Biochemist: The site on this target, a DUF4145 domain-containing protein from Gammaproteobacteria, mixes greasy side chains, exposed loop backbone and charged groups. How does a small helical binder cover the first without stranding the others away from water?

The target sequence: MPLNKKYLILFEQNWSGSQRAIKRMKASISRLEKHFPLTAQAIKSEDEALFEKIDAFRIRFADLQDCIGNKLFRNLLRMEDEEGLNMADTLSRMEKRHILNTADRWRKMREIRNALSHDYPEAESQRAEALNMAWVVAPELIEITEQIEAYVLRLHNIKLGGDH

The starting minibinder, 65 residues long: MSLKEQEGKVAKDYRKLLKSIKDPGKRRRLKRAYKAYRRRLKASPSSEKRGLMDSFEKVLKLFAQ

Here is the predicted structure of the unmutated complex.
């Protein structure tokens, strides 16, 4: 099946970006290893060094999910001469390709990503909870990229490569 | 509920959930999270243990979804 070469080039660029985002997110998780799972007490501590690591993790988690959802999914479809009508349709098409187990799980991970961006007044417990949830689901984002890699190899005989 | 009783409940909930998960990747992720939780619990003063156990129960619920 012929691929759209313009979108294949964009997709390969997006893939390279996703691999860099994974490496950065893993580095943040590694730096926070002794602090997970976080507690409200840790958030209250006002430890500047801890908050710098937390802020980096929040940004890197969001960057990876945005790269997957806004770039990889969409340009995968476009290189196959498809286009999602909206995000719900795009997620359904990823389910059918077995790149996602379910769209609902992706939406849950999106909710977690959004919760990381909110200032929670009087909510150190809620902030810690969102960070712990992101810590738990971060490997699932990586697995989605591995499913994309496996799909593209199987369907199009293209080796994407990169760190896993 | 005492700290000891709550710790036992978390361990029981973990074992029950682990038994129900067949996917090897998900099993490995759950085991890794529990080990991290246990390290933090062991290293934490008593005043912090309830918060940590409460947080980890929410982590277990996320794995169950």
């Amino acid at each position: 099946m012929p691929l759209n070469k313009k979108y294949l080039i964009l997709f390969e660029q997006n893939w390279s970006g996703s691999q860099r985002a994974i490496k950065r997110m893993k580095a943040s998780i590694s730096r926070l290893e002794k602090h997970f799972p976080l507690t409200a007490q840790a958030i209250k501590s006002e430890d500047e060094a801890l908050f710098e690591k937390i802020d980096a993790f929040r940004i890197r988690f969001a960057d990876l999910q945005d790269c997957i959802g806004n770039k990889l999914f969409r340009n995968l479809l476009r290189m196959e001469d498809e286009e999602g009508l909206n995000m719900a349709d795009t997620l359904s098409r990823m389910e059918k390709r077995h790149i996602l187990n379910t769209a609902d799980r992706w939406r849950k991970m999106r909710e977690i990503r959004n919760a990381l961006s909110h200032d929670y007044p009087e909510a150190e417990s809620q902030r810690a909870e969102a960070l712990n949830m992101a810590w738990v689901v971060a490997p699932e984002l990586i697995e989605i990229t591995e499913q994309i890699e496996a799909y593209v190899l199987r369907l199009h005989n293209i080796k994407l490569g990169g760190d896993h | 509920m005492s700290l000891k009783e709550q710790e036992g409940k978390v361990a029981k909930d973990y074992r029950k959930l682990l038994k129900s998960i067949k996917d090897p990747g998900k099993r490995r992720r759950l085991k890794r999270a529990y080990k991290a939780y246990r390290r933090r619990l062991k290293a934490s003063p008593s005043s912090e243990k309830r918060g940590l156990m409460d947080s980890f129960e929410k982590v277990l619920k996320l794995f169950a979804q």

Structural biologist: The binder presents its second and third helices to a target loop, F36 to T39, and the helical surface around the target's W135 and V136. All structures and outcomes here are computed predictions, with no experiment behind them. Each round alters the baseline, meaning the best design so far.

Biochemist: If G51S were made, would you call the result a stronger or weaker binder?

Structural biologist: Neither; predicted binding is comparable, so the baseline stays. The glycine, on the binder's third helix, only grazes the target's T39, and serine does the same. Its hydroxyl appears to add nothing useful.

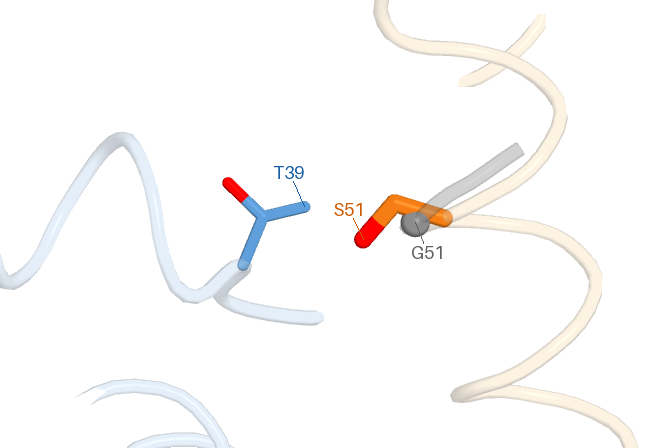
G51S beside target T39, with the old side chain gray, the new one orange and target residues blue. In every panel, a dashed line is a polar contact in that particular model; the text goes by what most predictions agree on, which may be fewer bonds.

Biochemist: Explain what L52E does to binding.

Structural biologist: It greatly impairs predicted binding. The third-helix leucine rests against the target's P37 and T39, whereas glutamate finds no lasting partner. The binder shifts, and its R29 loses a salt bridge to target E143. A carboxylate is probably a poor cover for a nonpolar proline ring.

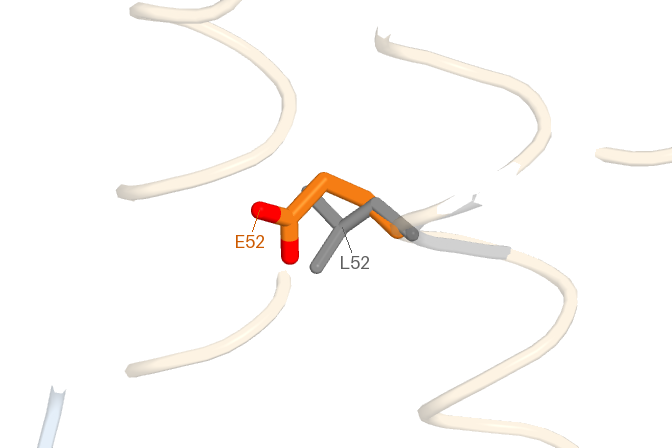
L52E, with the old binder overlaid on the new pose and no target residue near enough to draw.

Biochemist: So if I introduce R40Q, does binding go down?

Structural biologist: No, it is predicted to go up, and R40Q enters the baseline. On the second helix, both side chains hydrogen-bond to the backbone of target H35 and P37. Arginine also leans on H35, F36 and P37, glutamine only on P37. My inference is that a shorter, neutral amide satisfies the loop without the cost of partly burying a charge.

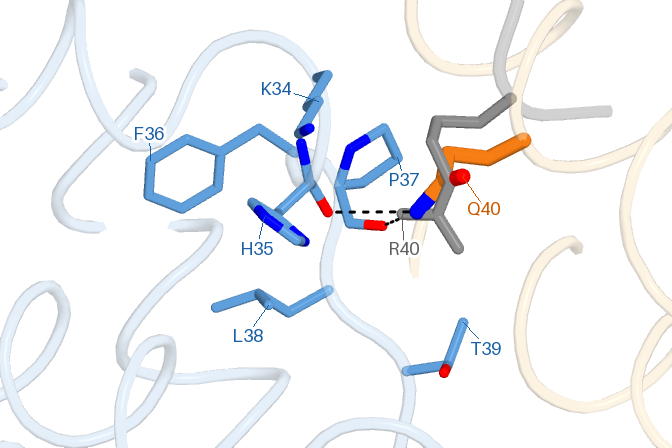
R40Q against target residues K34 to T39.

Biochemist: Would S55L make a stronger or weaker binder?

Structural biologist: Much weaker, in the model. This third-helix serine hydrogen-bonds to the target's N132. Leucine gives that up and merely brushes L38 and N132, while binder A36 leaves target W135. It seems to sacrifice a polar bond without gaining real packing.

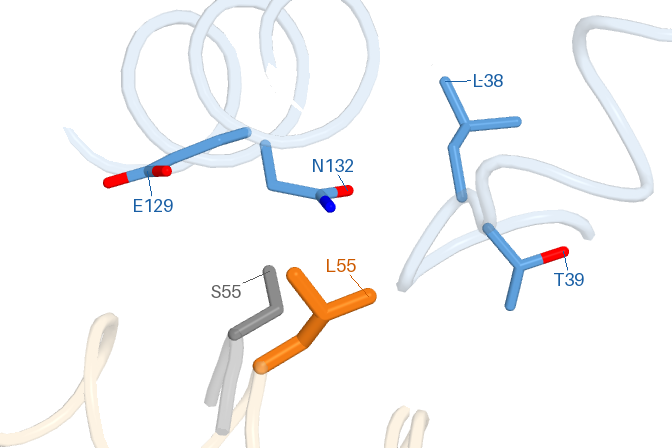
S55L near target L38, T39, E129 and N132.

Biochemist: What does A36W do to binding?

Structural biologist: It is expected to impair it severely. The second-helix alanine sits against the target's W135. With tryptophan, the binder cannot be placed reliably, so I have no new contacts to interpret. Crowding by the large indole is plausible but uncertain.

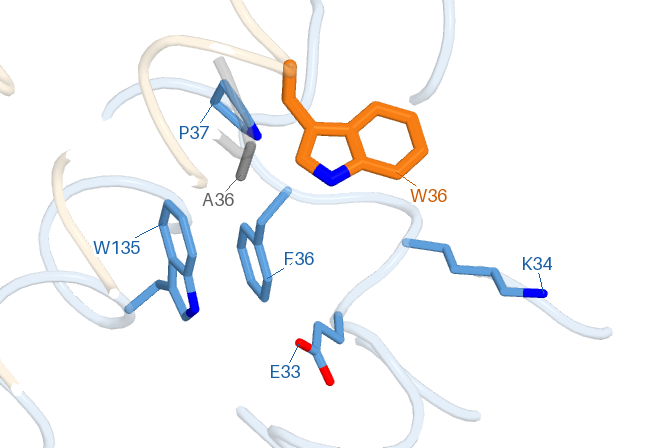
A36W with target E33, K34, F36, P37 and W135.

Biochemist: If I introduce L52T, does binding go down?

Structural biologist: Yes, predicted binding drops sharply. Threonine keeps neither of leucine's contacts with target P37 and T39, and the binder's A36 and Y37 also lose their packing. The replacement is uncharged, so charge alone cannot explain this position; nonpolar reach probably matters.

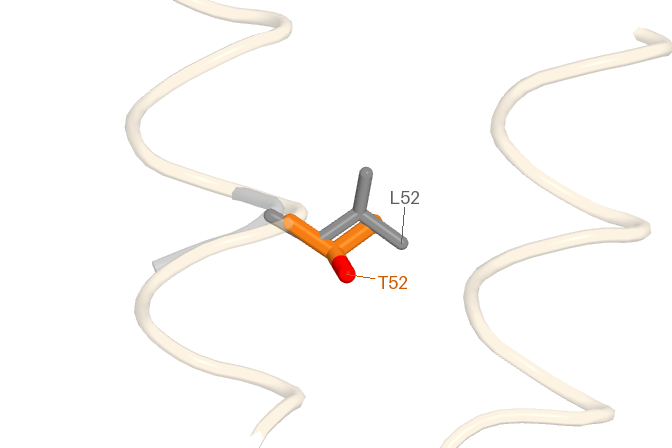
L52T, with the old binder superposed on the new pose and no target residue within drawing range.

Biochemist: Would you call a Y37K binder stronger or weaker?

Structural biologist: Far weaker, by prediction. The second-helix tyrosine lies against the target's P37, while lysine holds no steady contact. The pose moves, and binder Q40 loses its hydrogen bond to target H35. A flexible, charged chain is presumably a poor substitute for a ring beside proline.

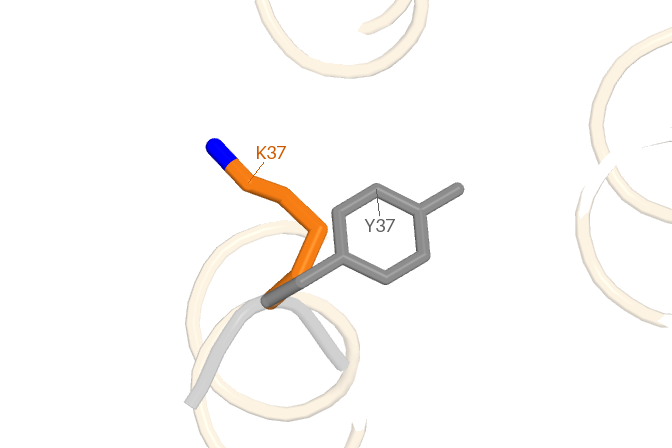
Y37K, with the old binder laid over the new pose and no target residue close enough to show.

Biochemist: Explain what L52I does to binding.

Structural biologist: It leaves modelled binding about unchanged, and leucine stays. Isoleucine retains target T39 but not P37. Elsewhere, salt bridges form to target E33 and E140, while binder L62 loses several contacts. Beside the glutamate and threonine results, this suggests that position 52 needs a sizeable hydrocarbon, with some freedom in shape.

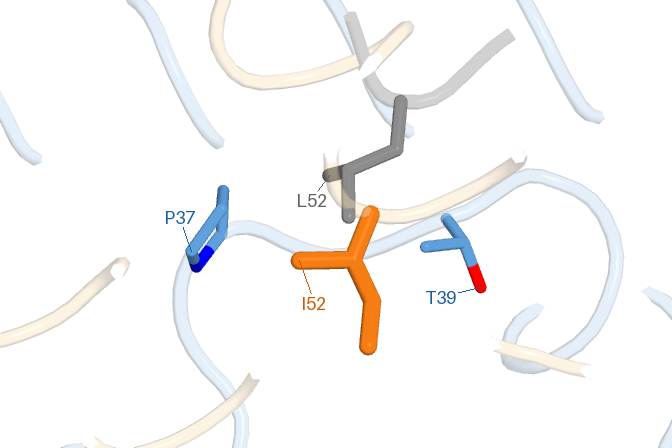
L52I beside target P37 and T39.

Biochemist: So if I introduce V59Y and L62E together, does binding go down?

Structural biologist: Yes, it is predicted to fall a long way. Both sit on the third helix. Valine touches the target's V136; tyrosine also spreads onto P37, N132 and W135, hydrogen-bonding to the last. Glutamate forms a salt bridge with target R105 but gives up leucine's contacts with K108, I112 and V137. Crowding or lost nonpolar packing could be responsible, and I cannot assign the loss to either replacement.

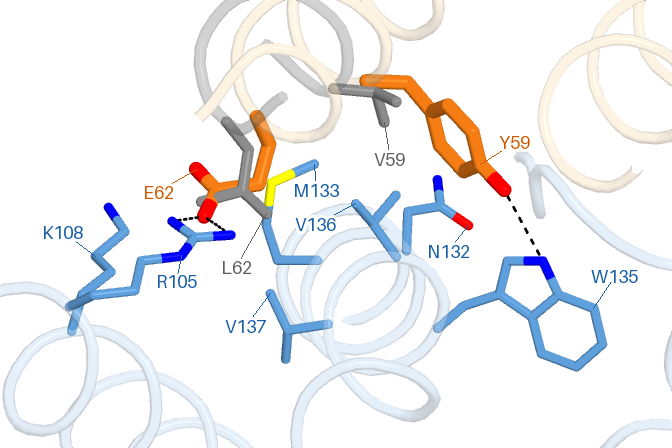
V59Y and L62E among target R105, K108, N132, M133, W135, V136 and V137.

Biochemist: If A36F were made, would the binder be stronger or weaker?

Structural biologist: Much weaker, as computed. Where alanine meets the target's W135, phenylalanine settles on its F36 and P37 instead. Binder Y37 loses its packing, Q40 a hydrogen bond and R29 its salt bridge. The ring seems to find room at its neighbours' expense.

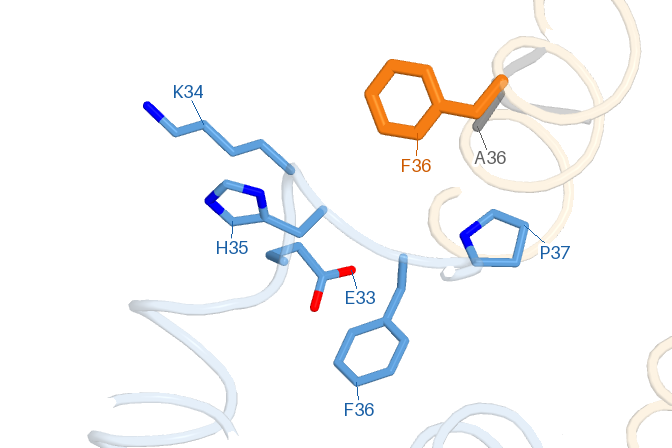
A36F near target E33 to P37, with the old binder overlaid on the new pose.

Biochemist: How does K58R affect binding?

Structural biologist: Predicted binding is essentially unchanged, so lysine remains. Either side chain reaches from the third helix to lie against the target's E129 and form a salt bridge. Binder Y37 slips off target P37, but the two positive groups appear to serve equally well.

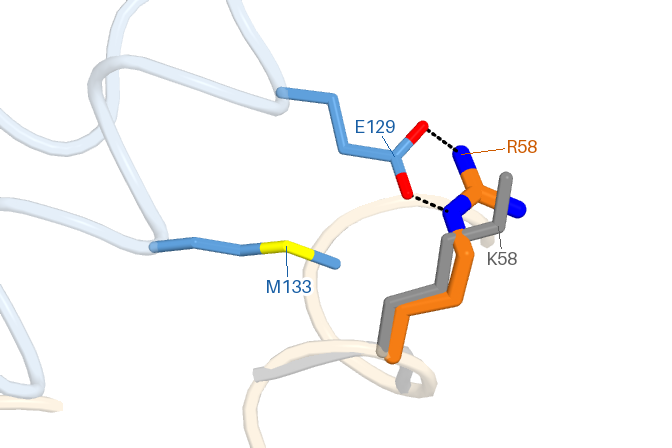
K58R with target E129 and M133.

Biochemist: If I introduce A36P and Q65E, does binding go down?

Structural biologist: No, predicted binding rises greatly, and both join the baseline. Proline keeps alanine's contact with the target's W135, and its compact ring may suit that aromatic face. At the binder's tail, glutamate turns glutamine's hydrogen bond with target R105 into a salt bridge. Target V136 also gains binder A33 as a partner and loses L62. Since the replacements arrive together, neither gets individual credit.

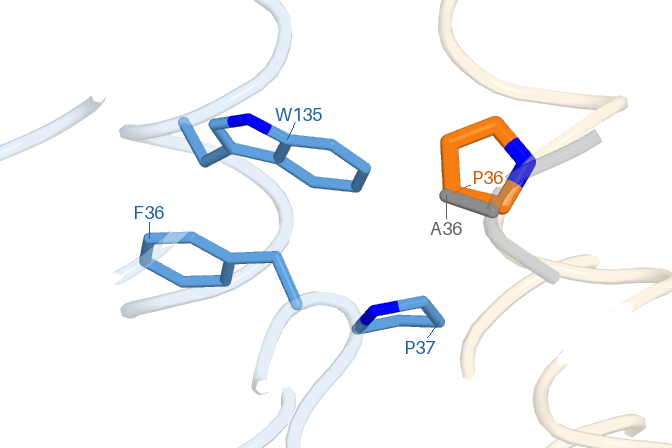
A36P beside target F36, P37 and W135.

Biochemist: Would P36W give a stronger or weaker binder?

Structural biologist: A far weaker one, the model says. Tryptophan abandons proline's contact with target W135 for F36 and P37, and hydrogen-bonds to the backbone of H35 and P37. The binder shifts, its Q40 losing the bond to target P37 and its R29 the bridge to E143. Again, bulk here seems to unseat the helix.

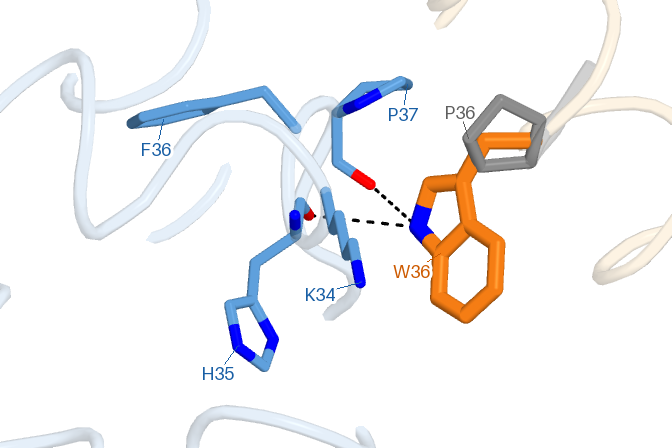
P36W near target K34 to P37, with the old binder superposed on the new pose.

Biochemist: Explain what L62F does to binding.

Structural biologist: It leaves expected binding much the same, so the baseline keeps leucine. Phenylalanine preserves the backbone hydrogen bond to target R105 and the packing against R105, I112, M133 and V137, though not K108. This spot apparently accommodates either large hydrophobe.

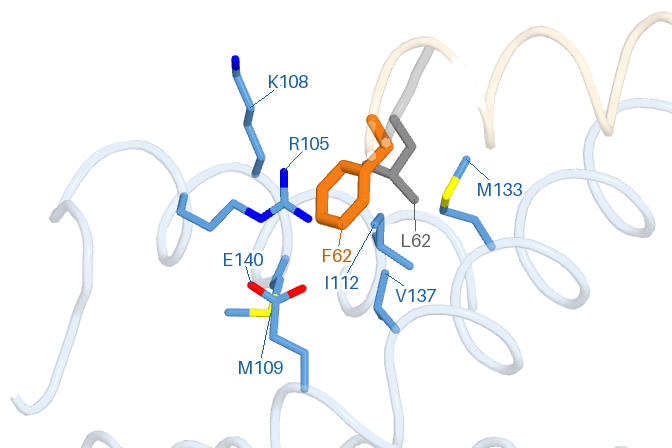
L62F among target residues including R105, K108, I112, M133 and V137.

Biochemist: So with V59M, does binding go down?

Structural biologist: Yes, it drops steeply in the prediction. Methionine extends beyond valine's partner, target V136, to P37, N132 and W135. But the pose changes, pulling binder P36 off W135 and A33 off V136. Touching more of the target evidently need not help, and a compact side chain probably fits better here.

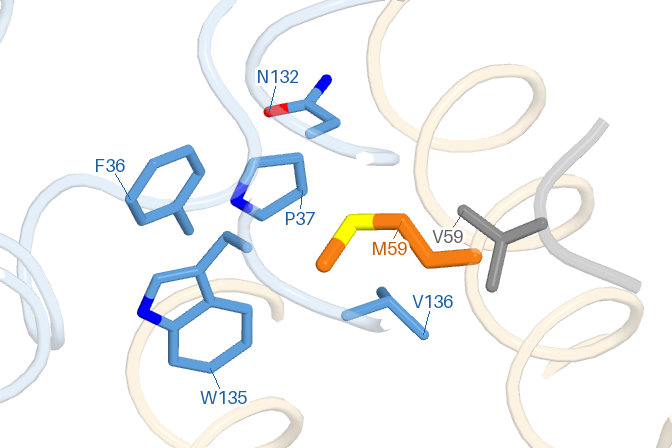
V59M with target F36, P37, N132, W135 and V136.

Biochemist: If Y37V were made, would you expect stronger or weaker binding?

Structural biologist: Much weaker, according to the model. In this baseline tyrosine only skims the target's P37, and valine actually packs against it, so the local contact doesn't explain the result. The cost may be indirect, since binder P36 loses target W135 and L62 stops packing against target R105.

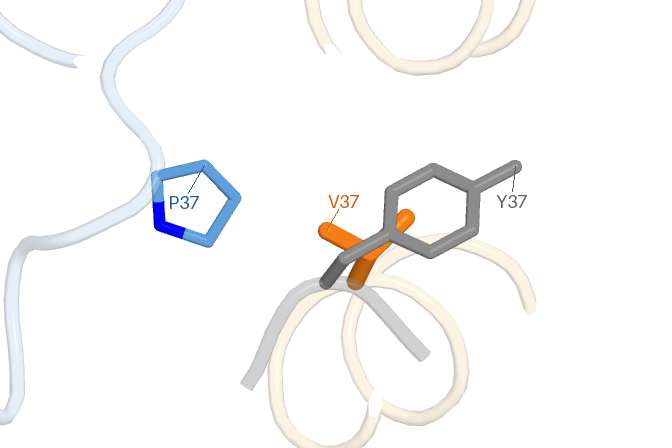
Y37V beside target P37.

Biochemist: What do Q40F and E65D together do to binding?

Structural biologist: They strongly impair predicted binding. Phenylalanine covers the target's H35, F36 and P37 but cannot make glutamine's hydrogen bonds to the backbone. Aspartate, a methylene shorter than glutamate, scarcely reaches target R105, and that salt bridge goes. Either loss could matter, and this round cannot separate them.

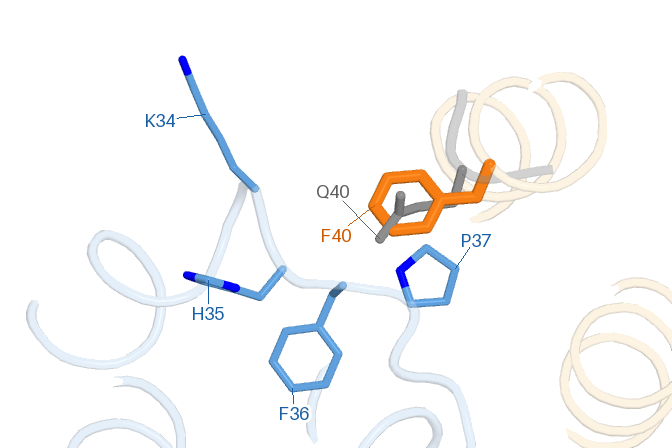
Q40F against target K34, H35, F36 and P37.

Biochemist: And if I introduce S55F, does binding go down?

Structural biologist: No, predicted binding goes up, and S55F is kept. Serine's hydrogen bond to target N132 gives way to packing across P37, N132, M133, W135 and V136. Binder E48 gains hydrogen bonds to the backbone of target A40 and Q41, although L62 loses some packing. Leucine fares badly here on an earlier baseline, so the broad, flat ring probably matters more than greasiness alone.

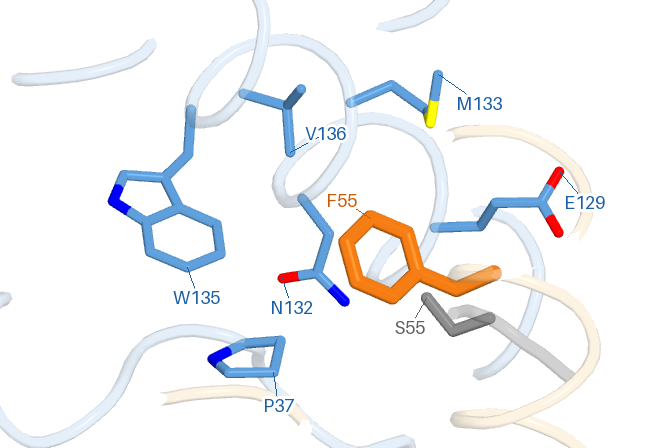
S55F among target P37, E129, N132, M133, W135 and V136.

Biochemist: Which design comes out best overall?

Structural biologist: The one carrying A36P, R40Q, S55F and Q65E. It is predicted to bind far better than the start, and its interface is modelled with confidence.

Its sequence: MSLKEQEGKVAKDYRKLLKSIKDPGKRRRLKRAYKPYRRQLKASPSSEKRGLMDFFEKVLKLFAE

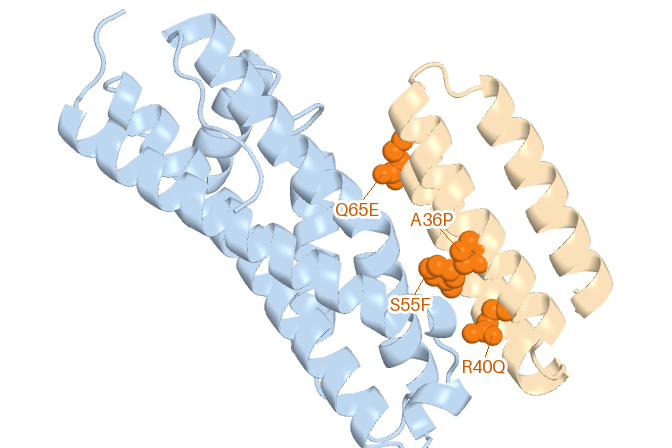
The final complex, with the target pale blue, the binder pale orange and side chains differing from the start as orange spheres.

Biochemist: So what does this target want from a binder?

Structural biologist: The predictions favor a closely fitted nonpolar centre. That means an aromatic ring at binder position 55, spanning the target's P37 and its N132 to V136 stretch, with leucine or isoleucine at 52 against the loop. Compact residues are favored alongside: proline or alanine at 36 against target W135, and valine at 59 against target V136. Position 62 takes leucine or phenylalanine, and 37 does best as tyrosine, though its contacts don't fully show why.

Around that centre, they favor glutamine at 40 to bond with the target's backbone, and a positive charge at 58 for target E129. The best design also pairs its R29 with target E143, and its E65 with the target's basic patch, where the final partner is K108 rather than R105. Neither position is varied alone, so their value is less certain.

The predictions argue against aromatic bulk at 36, longer side chains at 59, polar ones at 52, leucine at 55, and lysine or valine at 37. Many of those replacements separate binder position 36 from target W135, so judge any new contact by what it displaces elsewhere.